# Mutating a minibinder against a DUF1722 domain

The target is a DUF1722 domain-containing protein from the TACK group.

Target sequence: MLKEIPPLKVDSLSLADIHQFVYERFFEAKNHNDLNELIRFHTNNKYLFMAHSPNHLKKLGNLVANKNKDNPKEIFEKYYLIMRRLLQKNPTSRSHLNTVYHIVSHFSKDLTKEQKNEFLKIIENLKVDEKELRDILLTLKNWTMKFDKRYLIRQTYFLLFT

Starting binder: MSRAIRLIKLEVKQLKALEGFKFEEEDAKDILESYRFMKRHSKLAGTPEYKQLFRQFLETVEKIASRASEKNGKLMRKVLKVIQ

Predicted starting complex, target first:
């Protein structure tokens, strides 16, 4: 029965842990004052931020685009303030479903019509609880790997409920 | 478990996603970012938890390196030298 002891299981990680992780990554980029690092940071957090607040995400995206060519220090300061407000808004069942829908769109050409329809049925009827969202995120992470979707590789959204 | 250890666990889990992909030039930035993240918490280096997570980090980097093409092999060796 007990031939081997499994590897040490780690405690479940909270949303607060993920927010602290996000802040530490942000402050590394800010301390380097490097807008290219901010762009990578923004990209890797896009769907986490979408689940928190699509409106604030749009503002962050405009800031990263930097059409006015403001200096990096000012960009990081503005980004920080908007991101703080964004992370204080709680995701809802509807915001999670919207976020999942956007992620699934990256796989449109990789899935058969049957696979896509079956998955969309599941998410359409989803009452978002922690278990169902966890199962969905695991599926999306596996598709990311299977279909070589590099854009999605390091999304912090996939760390939820792990 | 300390908060720092939980954050390092998140970092290692996120980096493990790269094991399934062929090494590309952009991945060097991700590996080095993970390394710097762990180094910021190096005050915990004496703890068993940090040692285990750092070993997992190195194992992940080794798996990523095994998938590097000859084209990217020189870059991968430079990365490995930094994280030594």
């Amino acid at each position: 029965m007990l031939k081997e002891i499994p590897p040490l299981k780690v405690d479940s990680l909270s949303l607060a842990d993920i927010h602290q992780f996000v802040y530490e990554r942000f402050f590394e980029a800010k301390n380097h004052n490097d807008l290219n690092e901010l762009i990578r940071f923004h990209t890797n957090n896009k769907y986490l931020f979408m689940a928190h607040s699509p409106n604030h995400l749009k503002k962050l995206g405009n800031l990263v685009a930097n059409k006015n060519k403001d200096n990096p220090k000012e960009i990081f300061e503005k980004y920080y303030l908007i991101m703080r407000r964004l992370l204080q808004k709680n995701p809802t069942s509807r915001s999670h479903l919207n976020t999942v829908y956007h992620i699934v769109s990256h796989f449109s050409k990789d899935l058969t019509k049957e696979q896509k329809n079956e998955f969309l049925k599941i998410i359409e009827n989803l009452k978002v609880d922690e278990k169902e969202l966890r199962d969905i995120l695991l599926t999306l992470k596996n598709w990311t790997m299977k279909f070589d979707k590099r854009y999605l590789i390091r999304q912090t959204y996939f760390l939820l409920f792990t | 478990m300390s908060r720092a250890i939980r954050l390092i666990k998140l970092e290692v889990k996120q980096l493990k996603a790269l094991e399934g992909f062929k090494f590309e030039e952009e991945d060097a930035k991700d590996i080095l970012e993970s390394y710097r993240f762990m180094k910021r918490h190096s005050k915990l280096a004496g703890t068993p938890e940090y040692k285990q997570l750092f070993r997992q980090f190195l194992e992940t980097v080794e798996k990523i390196a095994s998938r590097a093409s000859e084209k990217n092999g020189k870059l991968m060796r430079k990365v490995l030298k930094v994280i030594q």

All structures and binding outcomes here are computed predictions, and none comes from an assay.

## Helix 1 and the loop

Round 1 puts tyrosine in place of both Leu10 and Phe21 of the binder, and the predicted loss is large. The variant has no reliable pose. In the starting design, our template, Leu10 nestles among target Leu13, Asp17, Ile18, Phe21 and Leu159, while the loop's Phe21 lies against target Thr144, Met145, Asp148, Arg150 and Ile153. Added bulk or a buried hydroxyl could upset either site.

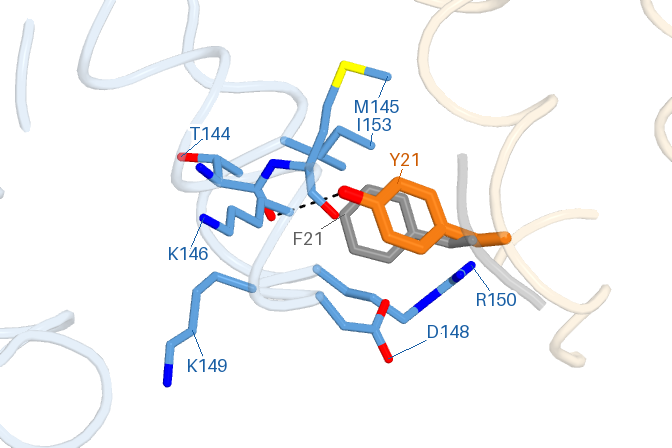
Tyrosine (orange) in place of binder Phe21 (gray), with target residues including Met145, Asp148, Arg150 and Ile153 in blue. Only one of the repeated predictions is pictured each time, with dashes for its possible hydrogen bonds; the text goes by what most predictions agree on, which may be fewer bonds.

Round 2 tries phenylalanine in place of binder Leu18, and the modelled interface deteriorates. The ring keeps leucine's contact with target Ile153 and also reaches Arg154, which now touches binder Glu26 instead of Asp30. These contacts do not clearly explain the loss.

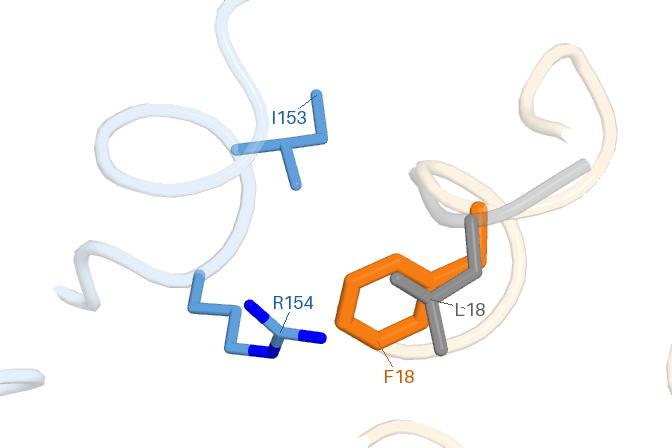
Phenylalanine in place of binder Leu18, beside target Ile153 and Arg154.

In round 3, glutamate in place of binder Arg3 and aspartate in place of Glu11 leave predicted binding about the same. Glu3 gains a hydrogen bond to target Gln20, while the shorter Asp11 keeps the salt bridge to target Arg25 but loses the one to Arg154. The effects may be small or may cancel. The template stays.

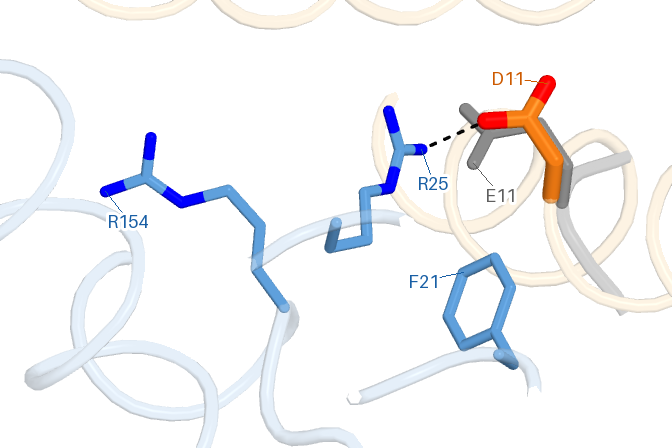
Aspartate in place of binder Glu11, near target Phe21, Arg25 and Arg154.

## Across both helices and the loop

Round 4, with glutamate in place of binder Gln14 and aspartate in place of Ile31, is predicted to destabilize the complex severely. No dependable pose emerges. Gln14 normally hydrogen-bonds to target Arg25 and Arg154, including the latter's backbone, where glutamate cannot act as a donor. Ile31 has no lasting target contact, so a charge there might instead disturb the binder's own fold.

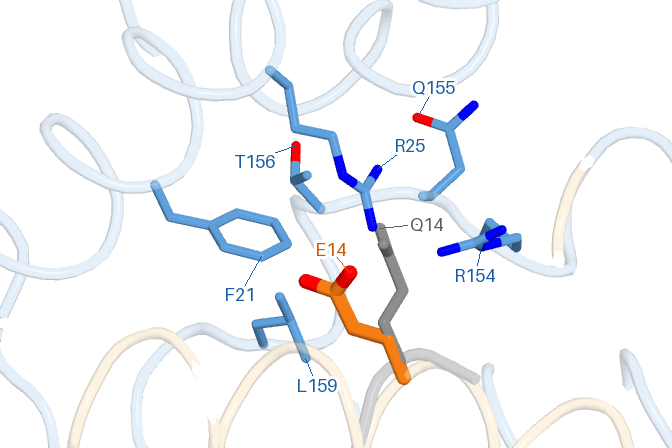
Glutamate in place of binder Gln14, overlaid on the template's pose near target Phe21, Arg25, Arg154 and Leu159.

Round 5 brings glutamine in place of binder Ile31 and tyrosine in place of Phe37, for a predicted loss. Position 31 still stays clear of the target. Tyr37 hydrogen-bonds to target Glu24, but gives up phenylalanine's contact with target Phe21, and binder His41 loses its own bond to Glu24. The hydroxyl may merely replace an existing bond at the expense of packing.

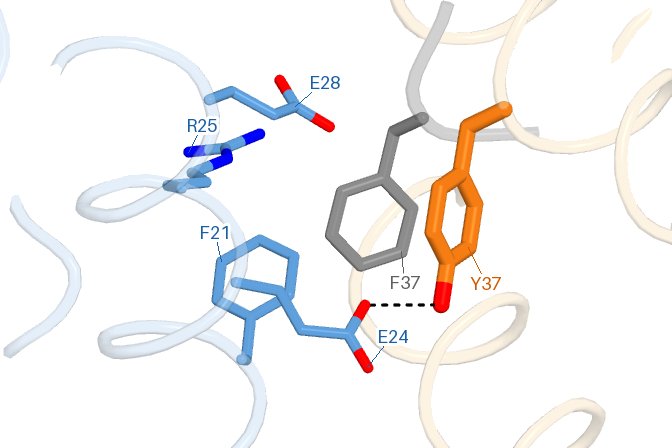
Tyrosine in place of binder Phe37, near target Phe21 and Glu24.

With glutamate in place of binder Lys29 and aspartate in place of Glu33 in round 6, the modelled interface deteriorates. Position 29 only grazes target Arg40 either way. Asp33 still pairs with target Arg25 and Arg40, but loses the bridge to Arg154 and the packing against Arg25. It plausibly offers too little reach while keeping a negative charge near target Glu28.

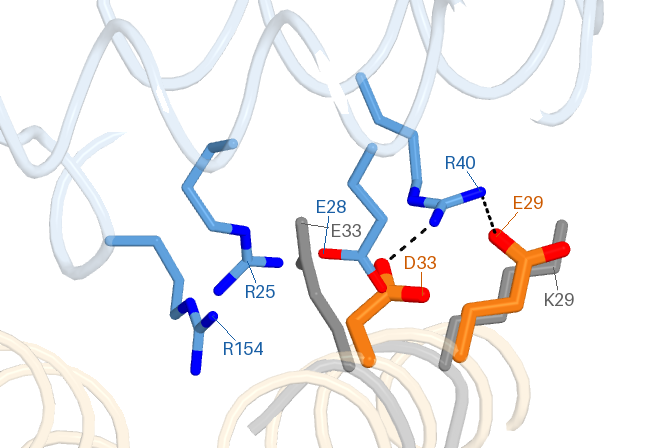
Aspartate in place of binder Glu33 and glutamate in place of Lys29, with target Arg25, Glu28, Arg40 and Arg154.

Round 7 pairs glutamate in place of binder Gln14 with histidine in place of Phe21, and is predicted to destabilize the complex. Glu14 forms salt bridges with target Arg25 and Arg154 but lacks the backbone hydrogen bond. His21 bonds to target Asp148 and stops packing against Arg150. The new polar contacts apparently fail to repay what is lost. Since Glu14 has a pose here, it probably does not explain round 4 alone.

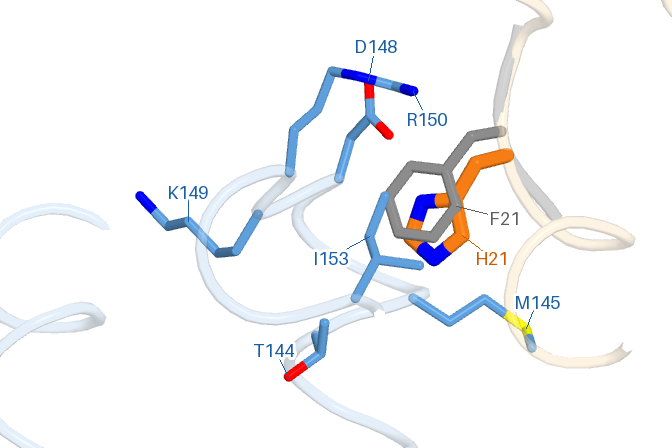
Histidine in place of binder Phe21, among target Thr144, Met145, Asp148, Arg150 and Ile153.

## Around target Arg150, Ile153 and Arg154

Round 8 puts leucine in place of binder Gln14 and alanine in place of Asp27, giving a predicted gain. Leu14 packs against target Phe21, Arg154 and Leu159, trading glutamine's side-chain hydrogen bonds for a nonpolar surface that may suit these neighbours. Ala27 gives up the salt bridge to target Arg150, which binder Asp30 takes over, and binder Glu26 pairs with target Arg40. Both mutations enter the template.

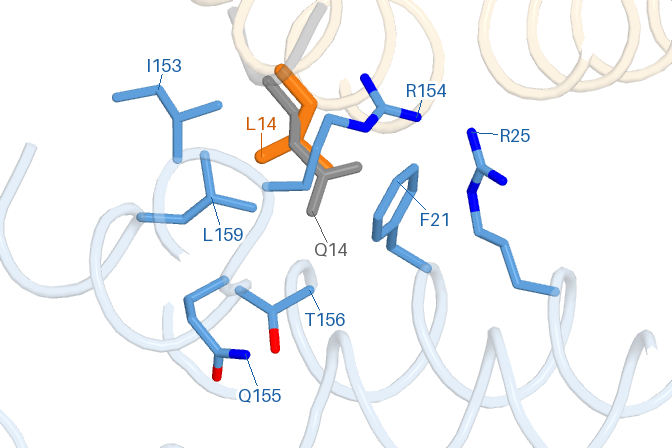
Leucine in place of binder Gln14, near target Phe21, Arg25, Arg154 and Leu159.

Round 9 tests glutamine in place of binder Leu14 and serine in place of Ala27, with no appreciable predicted change. Gln14 regains its bonds to target Arg154, and Ser27 hydrogen-bonds to Arg150. Leucine therefore looks dispensable, and removing Asp27 may have mattered in round 8, though neither mutation is tested alone. The template keeps Leu14 and Ala27.

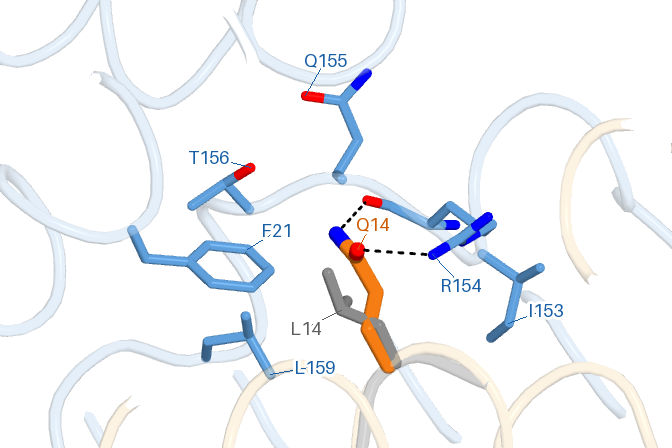
Glutamine in place of binder Leu14, near target Phe21, Arg154 and Leu159.

In round 10, leucine in place of binder Ala17 and arginine in place of Glu24 make the modelled interface deteriorate sharply. Leu17 touches target Ile153, as alanine already does. Arg24 finds target Asp148, but turns a salt bridge with Arg150 into a meeting of positive charges, and binder Asp30 also loses Arg150. Repulsion is a likely cause, although crowding by Leu17 could contribute.

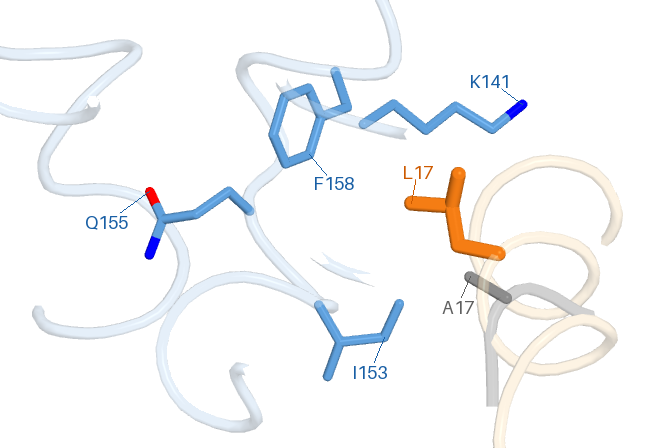
Leucine in place of binder Ala17, beside target Ile153, Gln155 and Phe158.

## Around target Arg25

Round 11 makes one mutation, glutamine in place of binder Glu33, which is predicted to stabilize the complex. Salt bridges to target Arg25 and Arg40 give way to a hydrogen bond and packing with Arg25. Target Glu28 is also nearby, so a neutral amide may fit this mixed-charge patch better than either glutamate or aspartate. Gln33 joins the template.

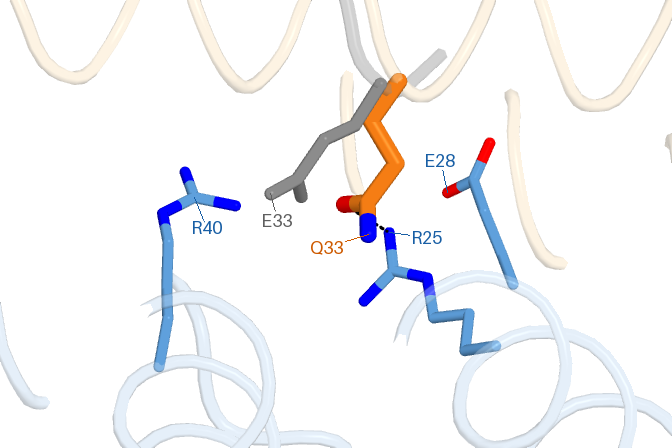
Glutamine in place of binder Glu33, with target Arg25, Glu28 and Arg40.

Round 12 uses phenylalanine in place of binder Glu11 and glutamate in place of Lys22, and the modelled interface improves. Phe11 loses the salt bridge to target Arg25 but packs against both that arginine and target Phe21, as aromatic rings readily do. Position 22 only brushes target Arg150 before and after, though its reversed charge could help at a distance. The credit cannot be divided, and both mutations are carried forward.

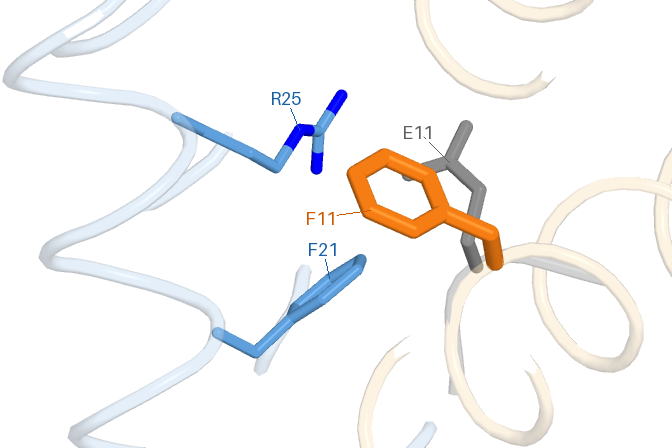
Phenylalanine in place of binder Glu11, beside target Phe21 and Arg25.

## Helix 1 near target Leu13 and Asp17

Alanine in place of binder Arg6, in round 13, leaves the predicted stability essentially unchanged. The salt bridge to target Asp17 disappears, along with most of the contact with Leu13 and Asp17. These interactions apparently contribute little, perhaps because water competes for the charges. The template retains Arg6.

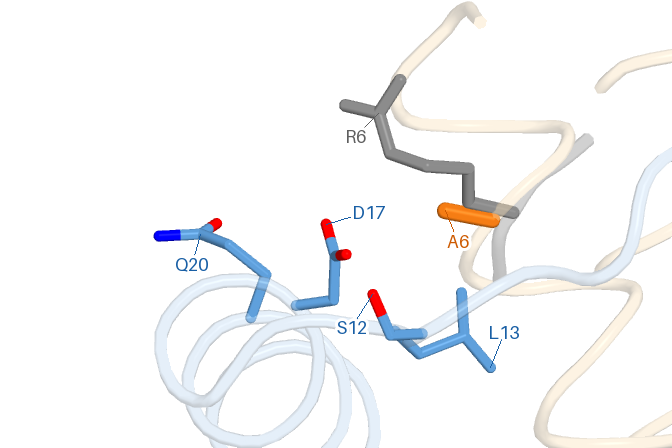
Alanine in place of binder Arg6, near target Leu13 and Asp17.

Round 14 puts tyrosine in place of binder Phe11 and proline in place of Lys13, and the result is a predicted loss. Tyr11 keeps target Phe21 but loses Arg25. Pro13 touches target Leu159, giving up lysine's contact with Leu13 and its hydrogen bond to the backbone of Thr162. Proline also tends to distort helices, which might explain why binder Leu14 and Leu18 leave target Arg154.

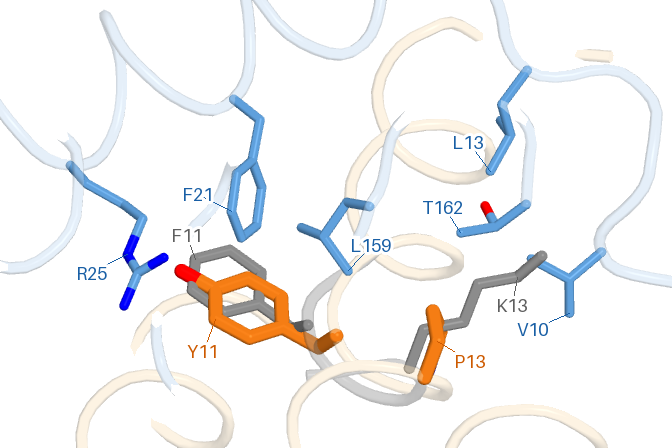
Proline in place of binder Lys13 and tyrosine in place of Phe11, with target Leu13, Phe21, Arg25, Leu159 and Thr162.

Round 15, with methionine in place of binder Arg3 and glutamine in place of Leu10, is predicted to destabilize the complex. Met3 rests on target Gln20 just as arginine does. Gln10 bonds to the backbone of target Asp17 but loses Ile18 and Leu159. A polar group in this greasy pocket is the likelier cause.

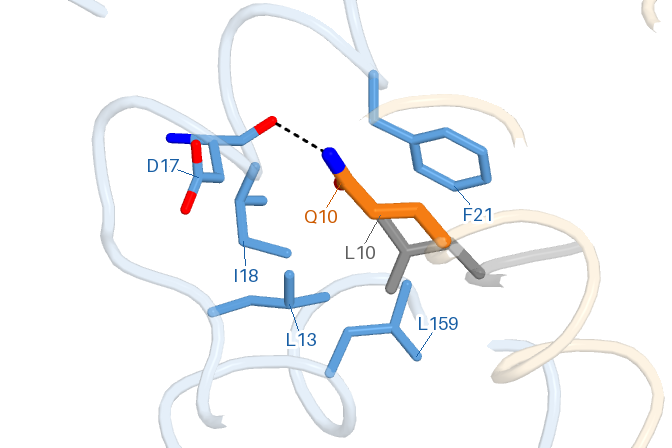
Glutamine in place of binder Leu10, among target Leu13, Asp17, Ile18, Phe21 and Leu159.

## The whole interface

The best design is the template from round 12. It carries Phe11, Leu14, Glu22, Ala27 and Gln33, a large predicted gain over the start, and its interface is modelled with confidence.

Final binder: MSRAIRLIKLFVKLLKALEGFEFEEEAAKDILQSYRFMKRHSKLAGTPEYKQLFRQFLETVEKIASRASEKNGKLMRKVLKVIQ

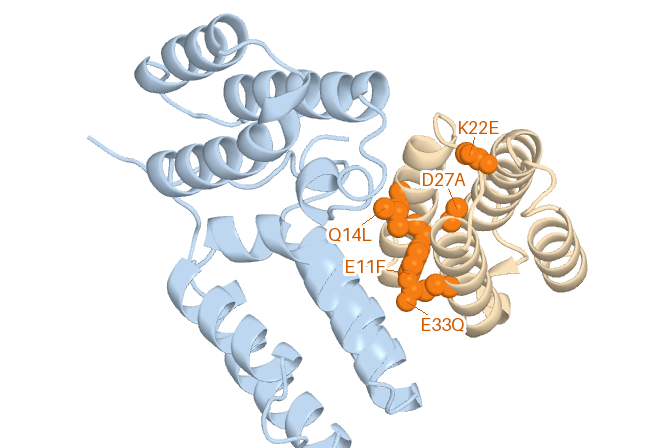
The final complex, with the target in pale blue, the binder in pale orange and the mutated side chains as orange spheres.

The predictions favor two hydrophobic anchors on the binder: leucine at 10, in the pocket lined by target Leu13, Ile18, Phe21 and Leu159, and phenylalanine at 21, against target Met145 and Ile153. Every variant making either more polar fares worse, though always alongside another mutation.

Around the target's arginines, they favor a mixture of side chains. Binder Phe11 covers target Phe21 and Arg25, and neutral Gln33, the only gain isolated by a single mutation, bonds to both Arg25 and Glu28. Binder Glu24, Glu26 and Asp30 supply salt bridges among target Arg25, Arg40 and Arg154, while binder Arg36 and Arg40 pair with target Glu28. Position 14 accepts leucine or glutamine, position 27 suits a small neutral residue, and Arg6 appears optional.

The predictions argue against phenylalanine at binder position 18 and, less directly, against glutamate at 14, a positive charge near target Arg150, proline within helix 1, and trading nonpolar packing for an extra hydrogen bond.